# Antibody Fv design against a Caudoviricetes DNA-binding domain protein

The starting design is an antibody Fv that sits with loops from both chains against a mostly helical patch of its target, a DNA-binding domain protein from an unclassified Caudoviricetes virus. Every structure here is computed, and every verdict on binding is a prediction from the modeled interface, not a measurement.

Target sequence: MNNEEVISLIKIYIDDHFAGSQSQYAESMNVSPQFVSAVLRNKKSPSKQMMEHIGVEKIVTTSYKSK

Starting design: VH: QVQLQQSGAELVRPGASVTLSCKASGYDLNIRAMHWVKQTPVHGLEWIGTISKLPDKTAYNQKFKGKAILTAGKSSSTAYMELRSLTSEDSAVYYCTGSHDTKRYWGQGTLVTVSA VL: DVVMTQTPLSLPVSLGDQASISCRSSQSLLDSQGETYVHWYLQKPGQSPNLLIYKTSERASGVPDRFSGSGSGTDFTLKISRVEAEDLGVYFCSQLYTGRFTFGGGTKLEIK

Here is the predicted structure of the unmutated complex.
């Protein structure tokens, strides 16, 4: 699952439970509305609580390329 | 295209229970929520509760706790509402409703008539 | 729970009249980003409710421009500039902003 798919699930939850209000969702996740906006614009990763809430986990892989 | 098809009208006796269904097409109940709403001439539209699998929880209007039980089928295509210990106050039209792409879809409604 | 109070309960009109329906919420529905979340529905006889206006002022797809919504905070208005026969029925305001769905009592738009 990529970032855009995760963002889509979060948007669906916000729409279905808060009529699209990012600030009500942010309050429920104990984060700022500005943070939720940044996540939805793909500028920041969701918080741990936000990810756990929709049943996802962030996996980070590191790789190196020669110059 | 989203379609919400509800089960047919029910004529039931006081004290009985009934289960209403809402079959969803083009609406994935694994990721989207379903709301149930009661309509009477006296009280208008009243929210009964919300069933969701993402997260897996059900929320109820306190007025309907113990009266209504919301469940979803294994295939995630059908939502159910059981109404228990029916009285004449439960006679109403019952709707399922969900949103998709800024539009709200409603089932056609199920009339429940509780009569001795 | 948020109480939504609609007025009037009945609104008799002649075709071509302007109509105005009021909805008041028992608490503010204005979020921290300046958006408000009142929706308006029309229920025609024998039908389920159908969305007209979302987020206070946005017309749903296919809704004619004679319908307009306005308001902020606790006071909201639906206006119909020229009533047509297809507009008759019961209008409801609603909110889900608080996570708990509540509805106004309805306004019946009917011919004088």
């Amino acid at each position: 699952m990529n970032n855009e798919e995760v963002i889509s699930l979060i948007k669906i939850y916000i729409d279905d439970h808060f009529a699209g209000s990012q600030s009500q969702y942010a309050e429920s996740m104990n984060v700022s509305p500005q943070f939720v906006s940044a996540v939805l614009r793909n500028k920041k990763s969701p918080s741990k609580q936000m990810m756990e809430h929709i049943g996802v986990e962030k996996i980070v892989t590191t790789s190196y390329k020669s110059k | 295209q989203v379609q919400l098809q509800q089960s047919g009208a029910e004529l039931v006796r006081p004290g009985a229970s009934v289960t209403l269904s809402c079959k969803a097409s083009g609406y994935d109940l694994n990721i989207r929520a379903m709301h149930w709403v009661k309509q009477t001439p006296v009280h208008g539209l009243e929210w009964i509760g919300t069933i969701s699998k993402l997260p897996d929880k059900t929320a109820y209007n306190q007025k309907f706790k113990g009266k209504a039980i919301l469940t979803a089928g294994k295939s995630s295509s059908t939502a159910y509402m059981e109404l228990r210990s029916l009285t004449s106050e439960d006679s109403a039209v019952y709707y399922c409703t969900g949103s998709h792409d800024t539009k709200r879809y409603w089932g056609q409604g199920t009339l429940v008539t509780v009569s001795a | 729970d948020v109480v939504m109070t609609q007025t009037p309960l009945s609104l008799p009109v002649s075709l071509g009249d302007q109509a105005s329906i009021s909805c008041r919420s028992s608490q503010s529905l204005l979020d921290s980003q300046g958006e408000t979340y009142v929706h308006w529905y029309l229920q025609k006889p024998g039908q389920s409710p159908n969305l007209l206006i979302y987020k206070t002022s946005e017309r749903a797809s296919g809704v004619p421009d004679r319908f307009s919504g306005s308001g902020s905070g606790t006071d909201f208005t639906l206006k119909i500039s020229r009533v047509e026969a297809e507009d008759l029925g019961v209008y409801f305001c609603s909110q889900l902003y608080t996570g708990r769905f509540t509805f106004g009592g309805g306004t019946k738009l009917e011919i004088k």

Numbering runs sequentially along each chain and follows no antibody scheme. Binder residues are marked heavy or light, and unmarked residues belong to the target.

The heavy chain gathers around target D16. Heavy R32 forms a salt bridge with it, heavy S99 and the backbone of heavy A33 hydrogen-bond to it, and heavy H35 bonds to its backbone. Nearby, heavy L54 and heavy P55 cover L9, Y13, H53 and I54. Light Y37 lies along the target loop from A19 to S21, light L96 rests against H17, and light Y97 hydrogen-bonds to Q24.

1. After light H39D, in CDR-L1, the binder is predicted to gain affinity over the starting design. The histidine only grazes A19, and the smaller, acidic aspartate has no consistent partner on the target, so direct contacts do not explain the gain. The mutation is carried forward.

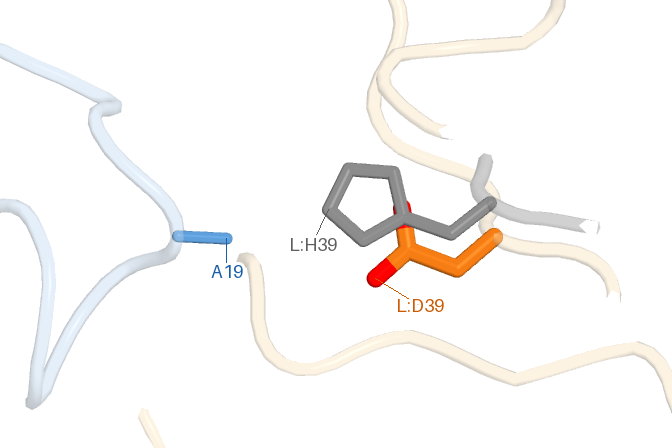
Light H39D near target A19, with the old side chain in gray, the new one in orange and the target in blue. Here and below, any dashes link polar atoms that lie close in one sampled model; a bond that most other predictions lack is treated as absent in the text.

2. Adding heavy P55I and light L96V should leave binding about the same as in the best design so far. In CDR-H2, isoleucine keeps the proline's contacts with Y13 and H53 and also reaches I54. In CDR-L3, valine meets A19 where leucine met H17. Light D31 gains hydrogen bonds to S21 and S23, while heavy S99 loses its bond to D16. Gains and losses may cancel, and neither mutation is kept.

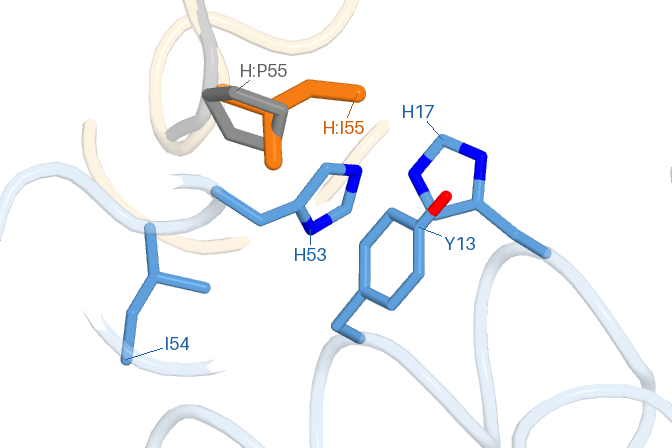
Heavy P55I with target Y13, H17, H53 and I54.

3. Modeling suggests that, with light L96I, the binder loses a great deal of affinity. The side chain trades H17 for A19. Isoleucine branches closer to the backbone than leucine and may fit this spot poorly. Valine makes the same trade in step 2, alongside another mutation, with no net penalty, so the lost contact alone does not explain the size of the drop. Leucine stays.

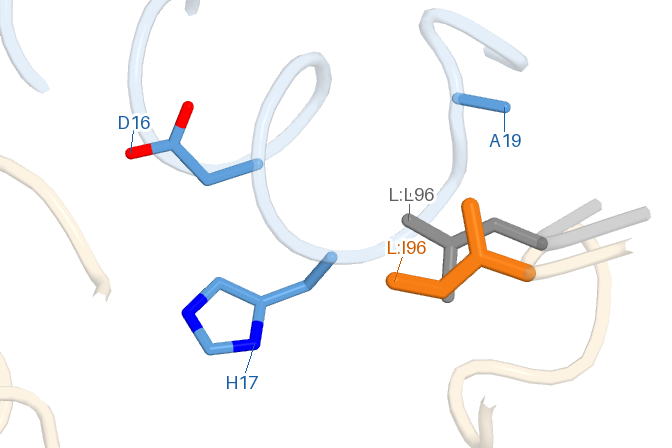
Light L96I with target D16, H17 and A19.

4. Once light S32F and light L96W are introduced, binding is expected to decrease relative to the best design so far. In CDR-L1, where serine only brushed the target, phenylalanine lies against P33 and Q34 and bonds to S23 through its backbone. The bulky tryptophan leaves H17 for D15, D16 and A19, while heavy S99 loses its bond to D16 and heavy I31 loses I12. The new contacts may come at the expense of the heavy chain's fit. Both mutations are dropped.

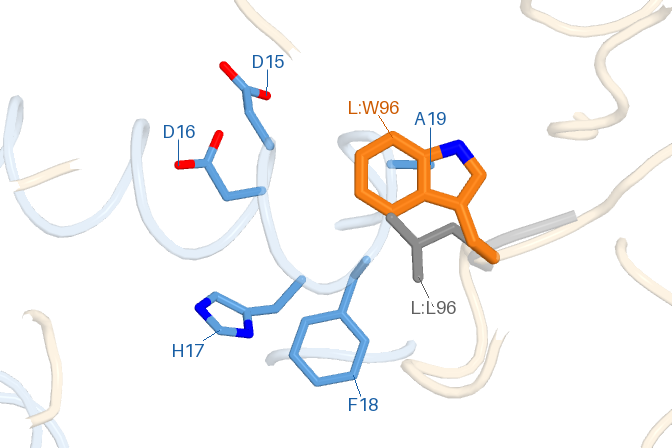
Light L96W with target D15, D16, H17, F18 and A19.

5. For this binder, heavy S52Y with light T98D is predicted to help binding. Both original residues hardly reach the target. The tyrosine, in CDR-H2, sets its ring against Y13 and H17. The aspartate, in CDR-L3, lies against F18 and makes a backbone-to-backbone hydrogen bond with H17. Engaging this aromatic cluster from both chains plausibly outweighs the lost contacts, which include heavy P55 with Y13. Neither mutation can be credited alone, and both are carried forward.

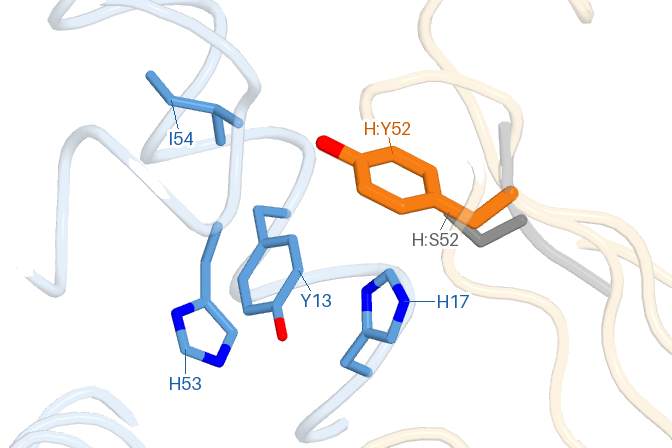
Heavy S52Y with target Y13, H17, H53 and I54.

6. After heavy R32N, heavy Y52E, heavy P55R and light G99A, the binder shows a large loss in predicted affinity. Asparagine, short and neutral, gives up the salt bridge to D16, and heavy H35 loses its bond there too. Glutamate hydrogen-bonds to H17 but leaves Y13. The new arginine bonds to Y13, H17 and the H53 backbone, and alanine preserves the glycine's backbone bond with H17. The added polar contacts apparently cannot replace the hold on D16 and the aromatic packing. The set is discarded.

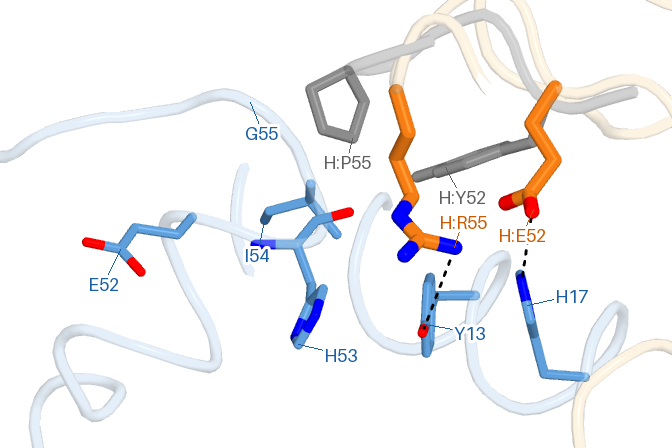
Heavy Y52E and heavy P55R with target Y13, H17 and E52 through G55.

7. Adding light D98Y should make binding weaker. Tyrosine reaches toward Q24 and E27 and hydrogen-bonds with both, but the backbone bond with H17 disappears, as does contact with F18 from this residue and light Y97. This suggests that CDR-L3 is more useful beside H17 and F18 than along the next helix. Aspartate stays.

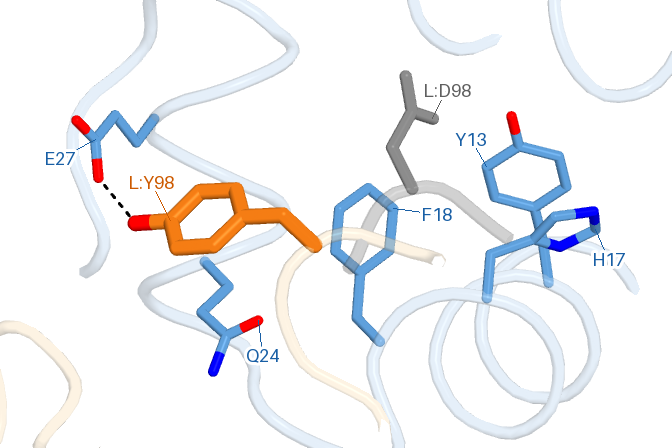
Light D98Y with target Y13, H17, F18, Q24 and E27.

8. Modeling suggests that, with heavy A33Y, light S32T, light Y37F and light D98G, the binder loses much of its affinity. The variant cannot be placed reliably on the target, so its contacts are unknown. Beforehand, heavy A33 sits against D16, light Y37 against S21 and light D98 against H17 and F18, with light S32 at the rim. A tyrosine crowding D16 is one possible cause, but the mutations cannot be separated. None is kept.

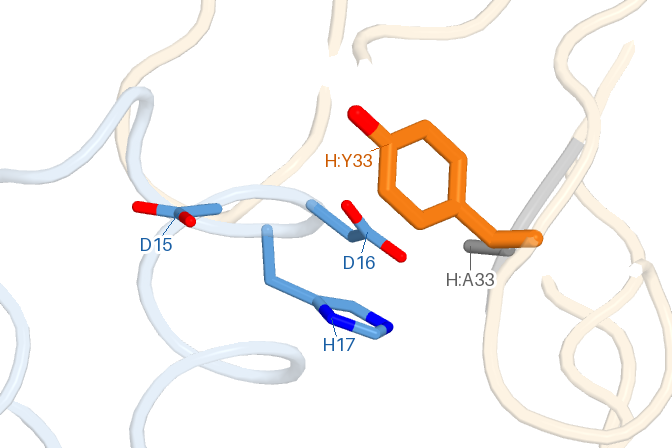
Heavy A33Y, with the variant laid onto the earlier design's pose, beside target D15, D16 and H17.

9. Once heavy R32K and light Y37T are introduced, binding is expected to decrease. Lysine retains the positive charge in CDR-H1, yet loses the salt bridge and only skims I12 and D16. Threonine likewise falls short of the tyrosine's close contact with S21. Charge alone seems insufficient to preserve the bridge, which may need arginine's reach and broad guanidinium group. Either mutation could contribute to the loss, and both are dropped.

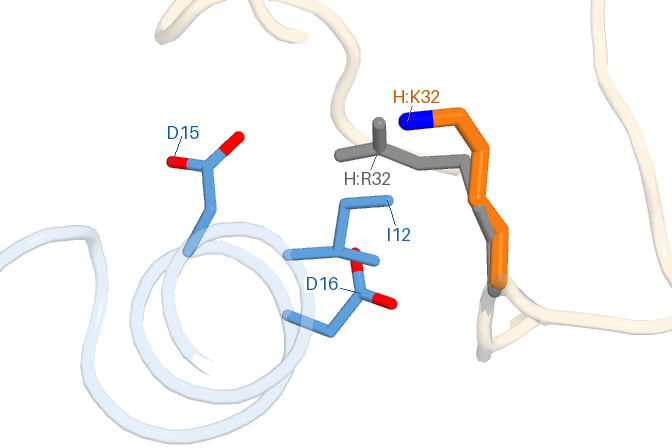
Heavy R32K with target I12, D15 and D16.

10. For this binder, the combination of heavy P55I, heavy S99A, heavy K103N and light L29F is predicted to help binding. The proline has no stable contact by this stage, whereas isoleucine puts a hydrophobic side chain against H53 and I54. In CDR-H3, the alanine remains marginal to D15 and D16 and the asparagine stays off the target. The phenylalanine grazes E27 where leucine grazed Q24. Elsewhere, light E35 gains backbone hydrogen bonds to S21 and S23, and heavy K57 loses H53. Isoleucine makes the clearest new contacts, but its share of the gain is not isolated. All four are carried forward.

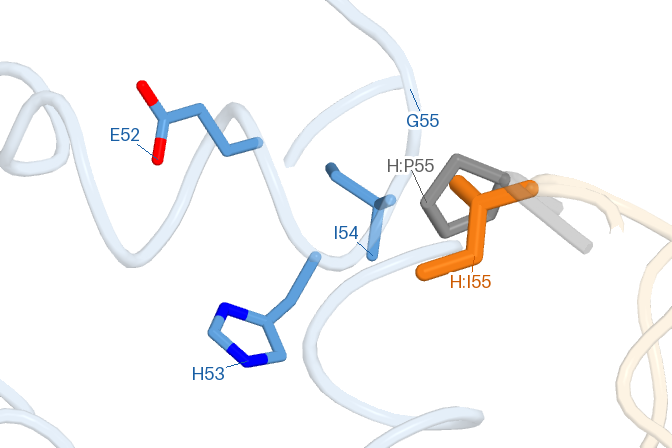
Heavy P55I with target E52, H53, I54 and G55.

11. After light L30Y and light D98P, the binder is predicted to lose affinity relative to the best design so far. Tyrosine reaches E27 from a previously peripheral position, and proline still touches H17 and F18. However, light positions 98 and 99 both lose their backbone bonds with H17. Proline has no amide hydrogen and restricts the loop's shape, which probably disrupts this pairing. Neither mutation is kept.

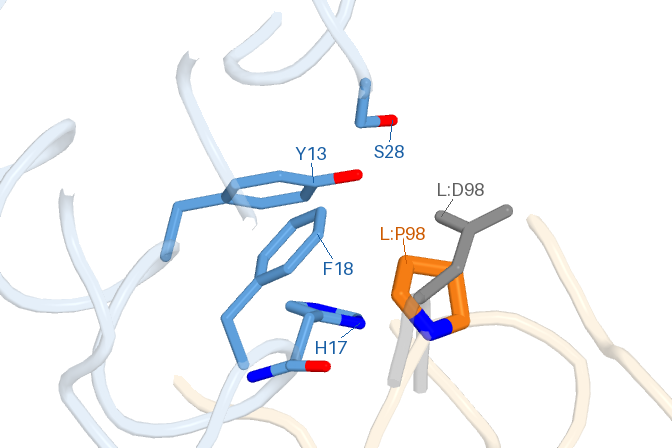
Light D98P with target Y13, H17, F18 and S28.

12. Adding heavy Y52W, heavy A99L, light L30R and light G99Y should make binding much weaker. Tryptophan spreads over Y13, H17, H53 and I54 but lacks the old tyrosine's hydrogen bond to the H53 backbone. Light Y99 contacts Y13 and H17 but loses the glycine's backbone bond with H17. Leucine reaches D15, and arginine finds no regular partner. Extra bulk seems a poor exchange for these bonds to the target's backbone, and the set is discarded.

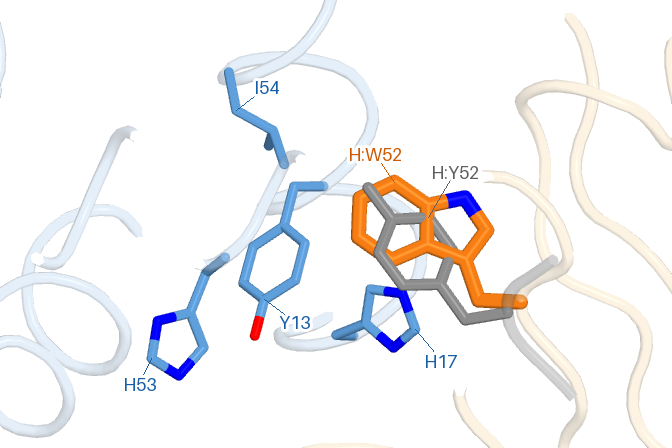
Heavy Y52W with target Y13, H17, H53 and I54.

13. Modeling suggests that, with heavy A33R and heavy K57L, affinity falls sharply. Arginine keeps the backbone bond to D16 and adds a hydrogen bond to H17, but alanine's close fit against D16 is lost, along with the bond from heavy H35. Heavy D101 also ends up near D15, bringing negative charges together. Leucine gives up only a faint contact with Y13. The long arginine may distort the site around D16, and both mutations are dropped.

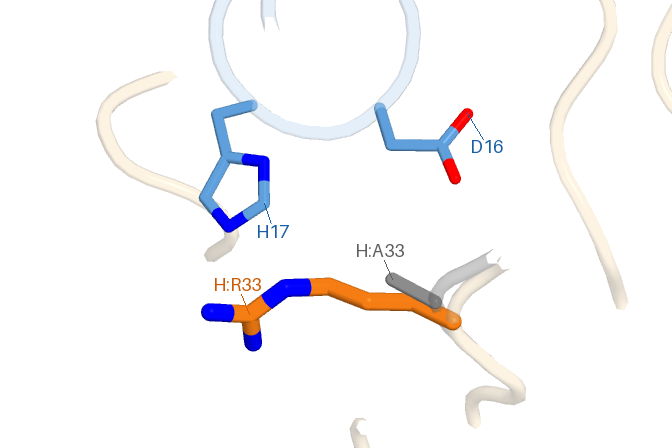
Heavy A33R with target D16 and H17.

14. Once light E35Q is introduced, binding is expected to stay about level with the best design so far. This CDR-L1 position loses its charge and its backbone bonds to S21 and S23, leaving only a glancing contact with Q24. Those bonds appear to contribute little overall. Glutamate stays.

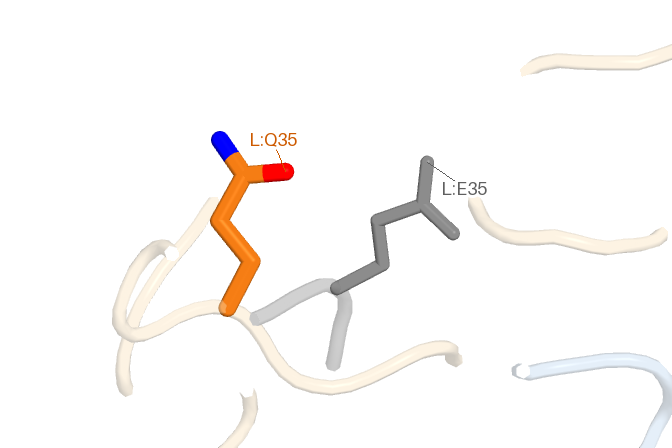
Light E35Q, with the old binder laid onto the new pose and no target residue close enough to draw.

15. For this binder, light G34L is predicted to be roughly neutral for binding. Glycine scarcely meets S23, while leucine lies across S23, Q24 and E27. These are polar residues, and covering them with a hydrophobic side chain may offer little reward. Glycine stays.

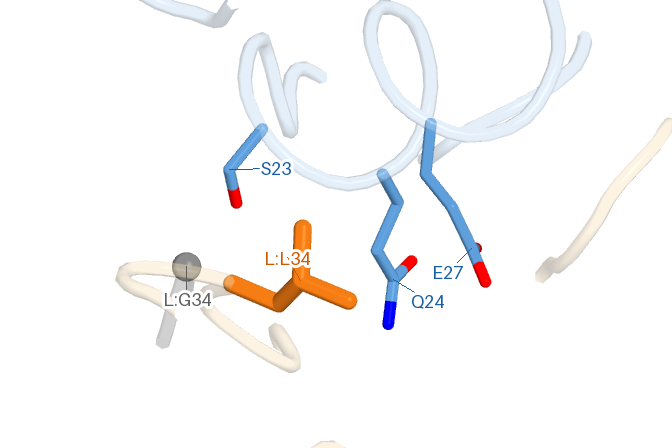
Light G34L with target S23, Q24 and E27.

16. After light K55S and light G99D, the binder shows a steep drop in computed affinity. In CDR-L2, serine loses the lysine's contact with G20. In CDR-L3, aspartate loses the backbone bond with H17 and makes no lasting contact of its own. Across the interface, the salt bridge from heavy R32 to D16 and the bond from heavy Y52 to H53 also disappear, suggesting a wider shift that new CDR-L1 bonds to S23 and Q24 do not offset. Neither mutation is kept.

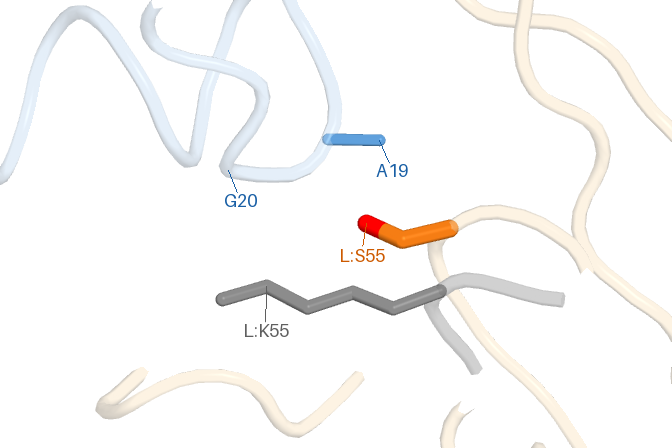
Light K55S with target A19 and G20.

17. Adding heavy R32Q, heavy Y52M, heavy I55V and light D39L should make binding weaker. Glutamine keeps I12 but cannot form the D16 salt bridge. Methionine covers Y13 and H17 without bonding to the H53 backbone, and the shorter valine retains I54 but loses H53. Leucine gains contact with A19. The accumulated heavy-chain losses are a plausible cause, and the set is discarded.

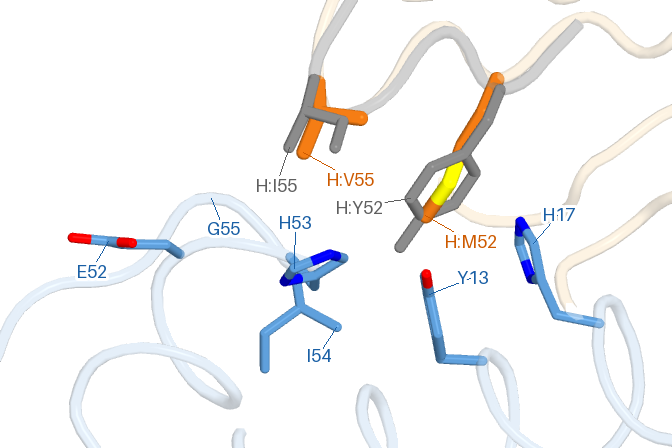
Heavy Y52M and heavy I55V with target Y13, H17 and E52 through G55.

The best design overall comes from step 10. It carries heavy S52Y, P55I, S99A and K103N, together with light L29F, H39D and T98D. It is predicted to bind far better than the starting design, and its interface is modeled with confidence.

Final design: VH: QVQLQQSGAELVRPGASVTLSCKASGYDLNIRAMHWVKQTPVHGLEWIGTIYKLIDKTAYNQKFKGKAILTAGKSSSTAYMELRSLTSEDSAVYYCTGAHDTNRYWGQGTLVTVSA VL: DVVMTQTPLSLPVSLGDQASISCRSSQSFLDSQGETYVDWYLQKPGQSPNLLIYKTSERASGVPDRFSGSGSGTDFTLKISRVEAEDLGVYFCSQLYDGRFTFGGGTKLEIK

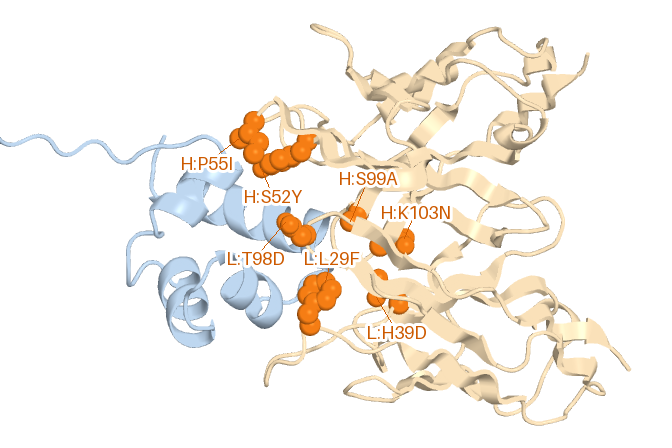
The whole final complex, with the target in pale blue, the binder in pale orange and the side chains that differ from the start as orange spheres.

The predictions favor a binder that holds target D16 and H17 closely, although much of the evidence comes from grouped mutations. Around D16, they favor arginine at heavy 32 for the salt bridge, a small alanine at heavy 33 and an intact hydrogen bond from heavy H35. Over Y13, H17, H53 and I54, they favor tyrosine at heavy 52, which offers both a ring and a hydrogen bond, and a hydrophobic isoleucine at heavy 55.

On the light chain, the predictions favor leucine at light 96, with aspartate at light 98 and glycine at light 99 pairing with the H17 backbone. Light Y37 and light K55 supply the reach to cover the loop around G20. Aspartate is preferred to histidine at light 39, for reasons the contacts leave open.

The models argue against shortening heavy R32, adding bulk at heavy 33, swapping light L96 for isoleucine or disturbing the CDR-L3 backbone beside H17. Extra contact with the polar edge at S23, Q24 and E27 brings little predicted benefit and does not appear to make up for losses around D16 and H17.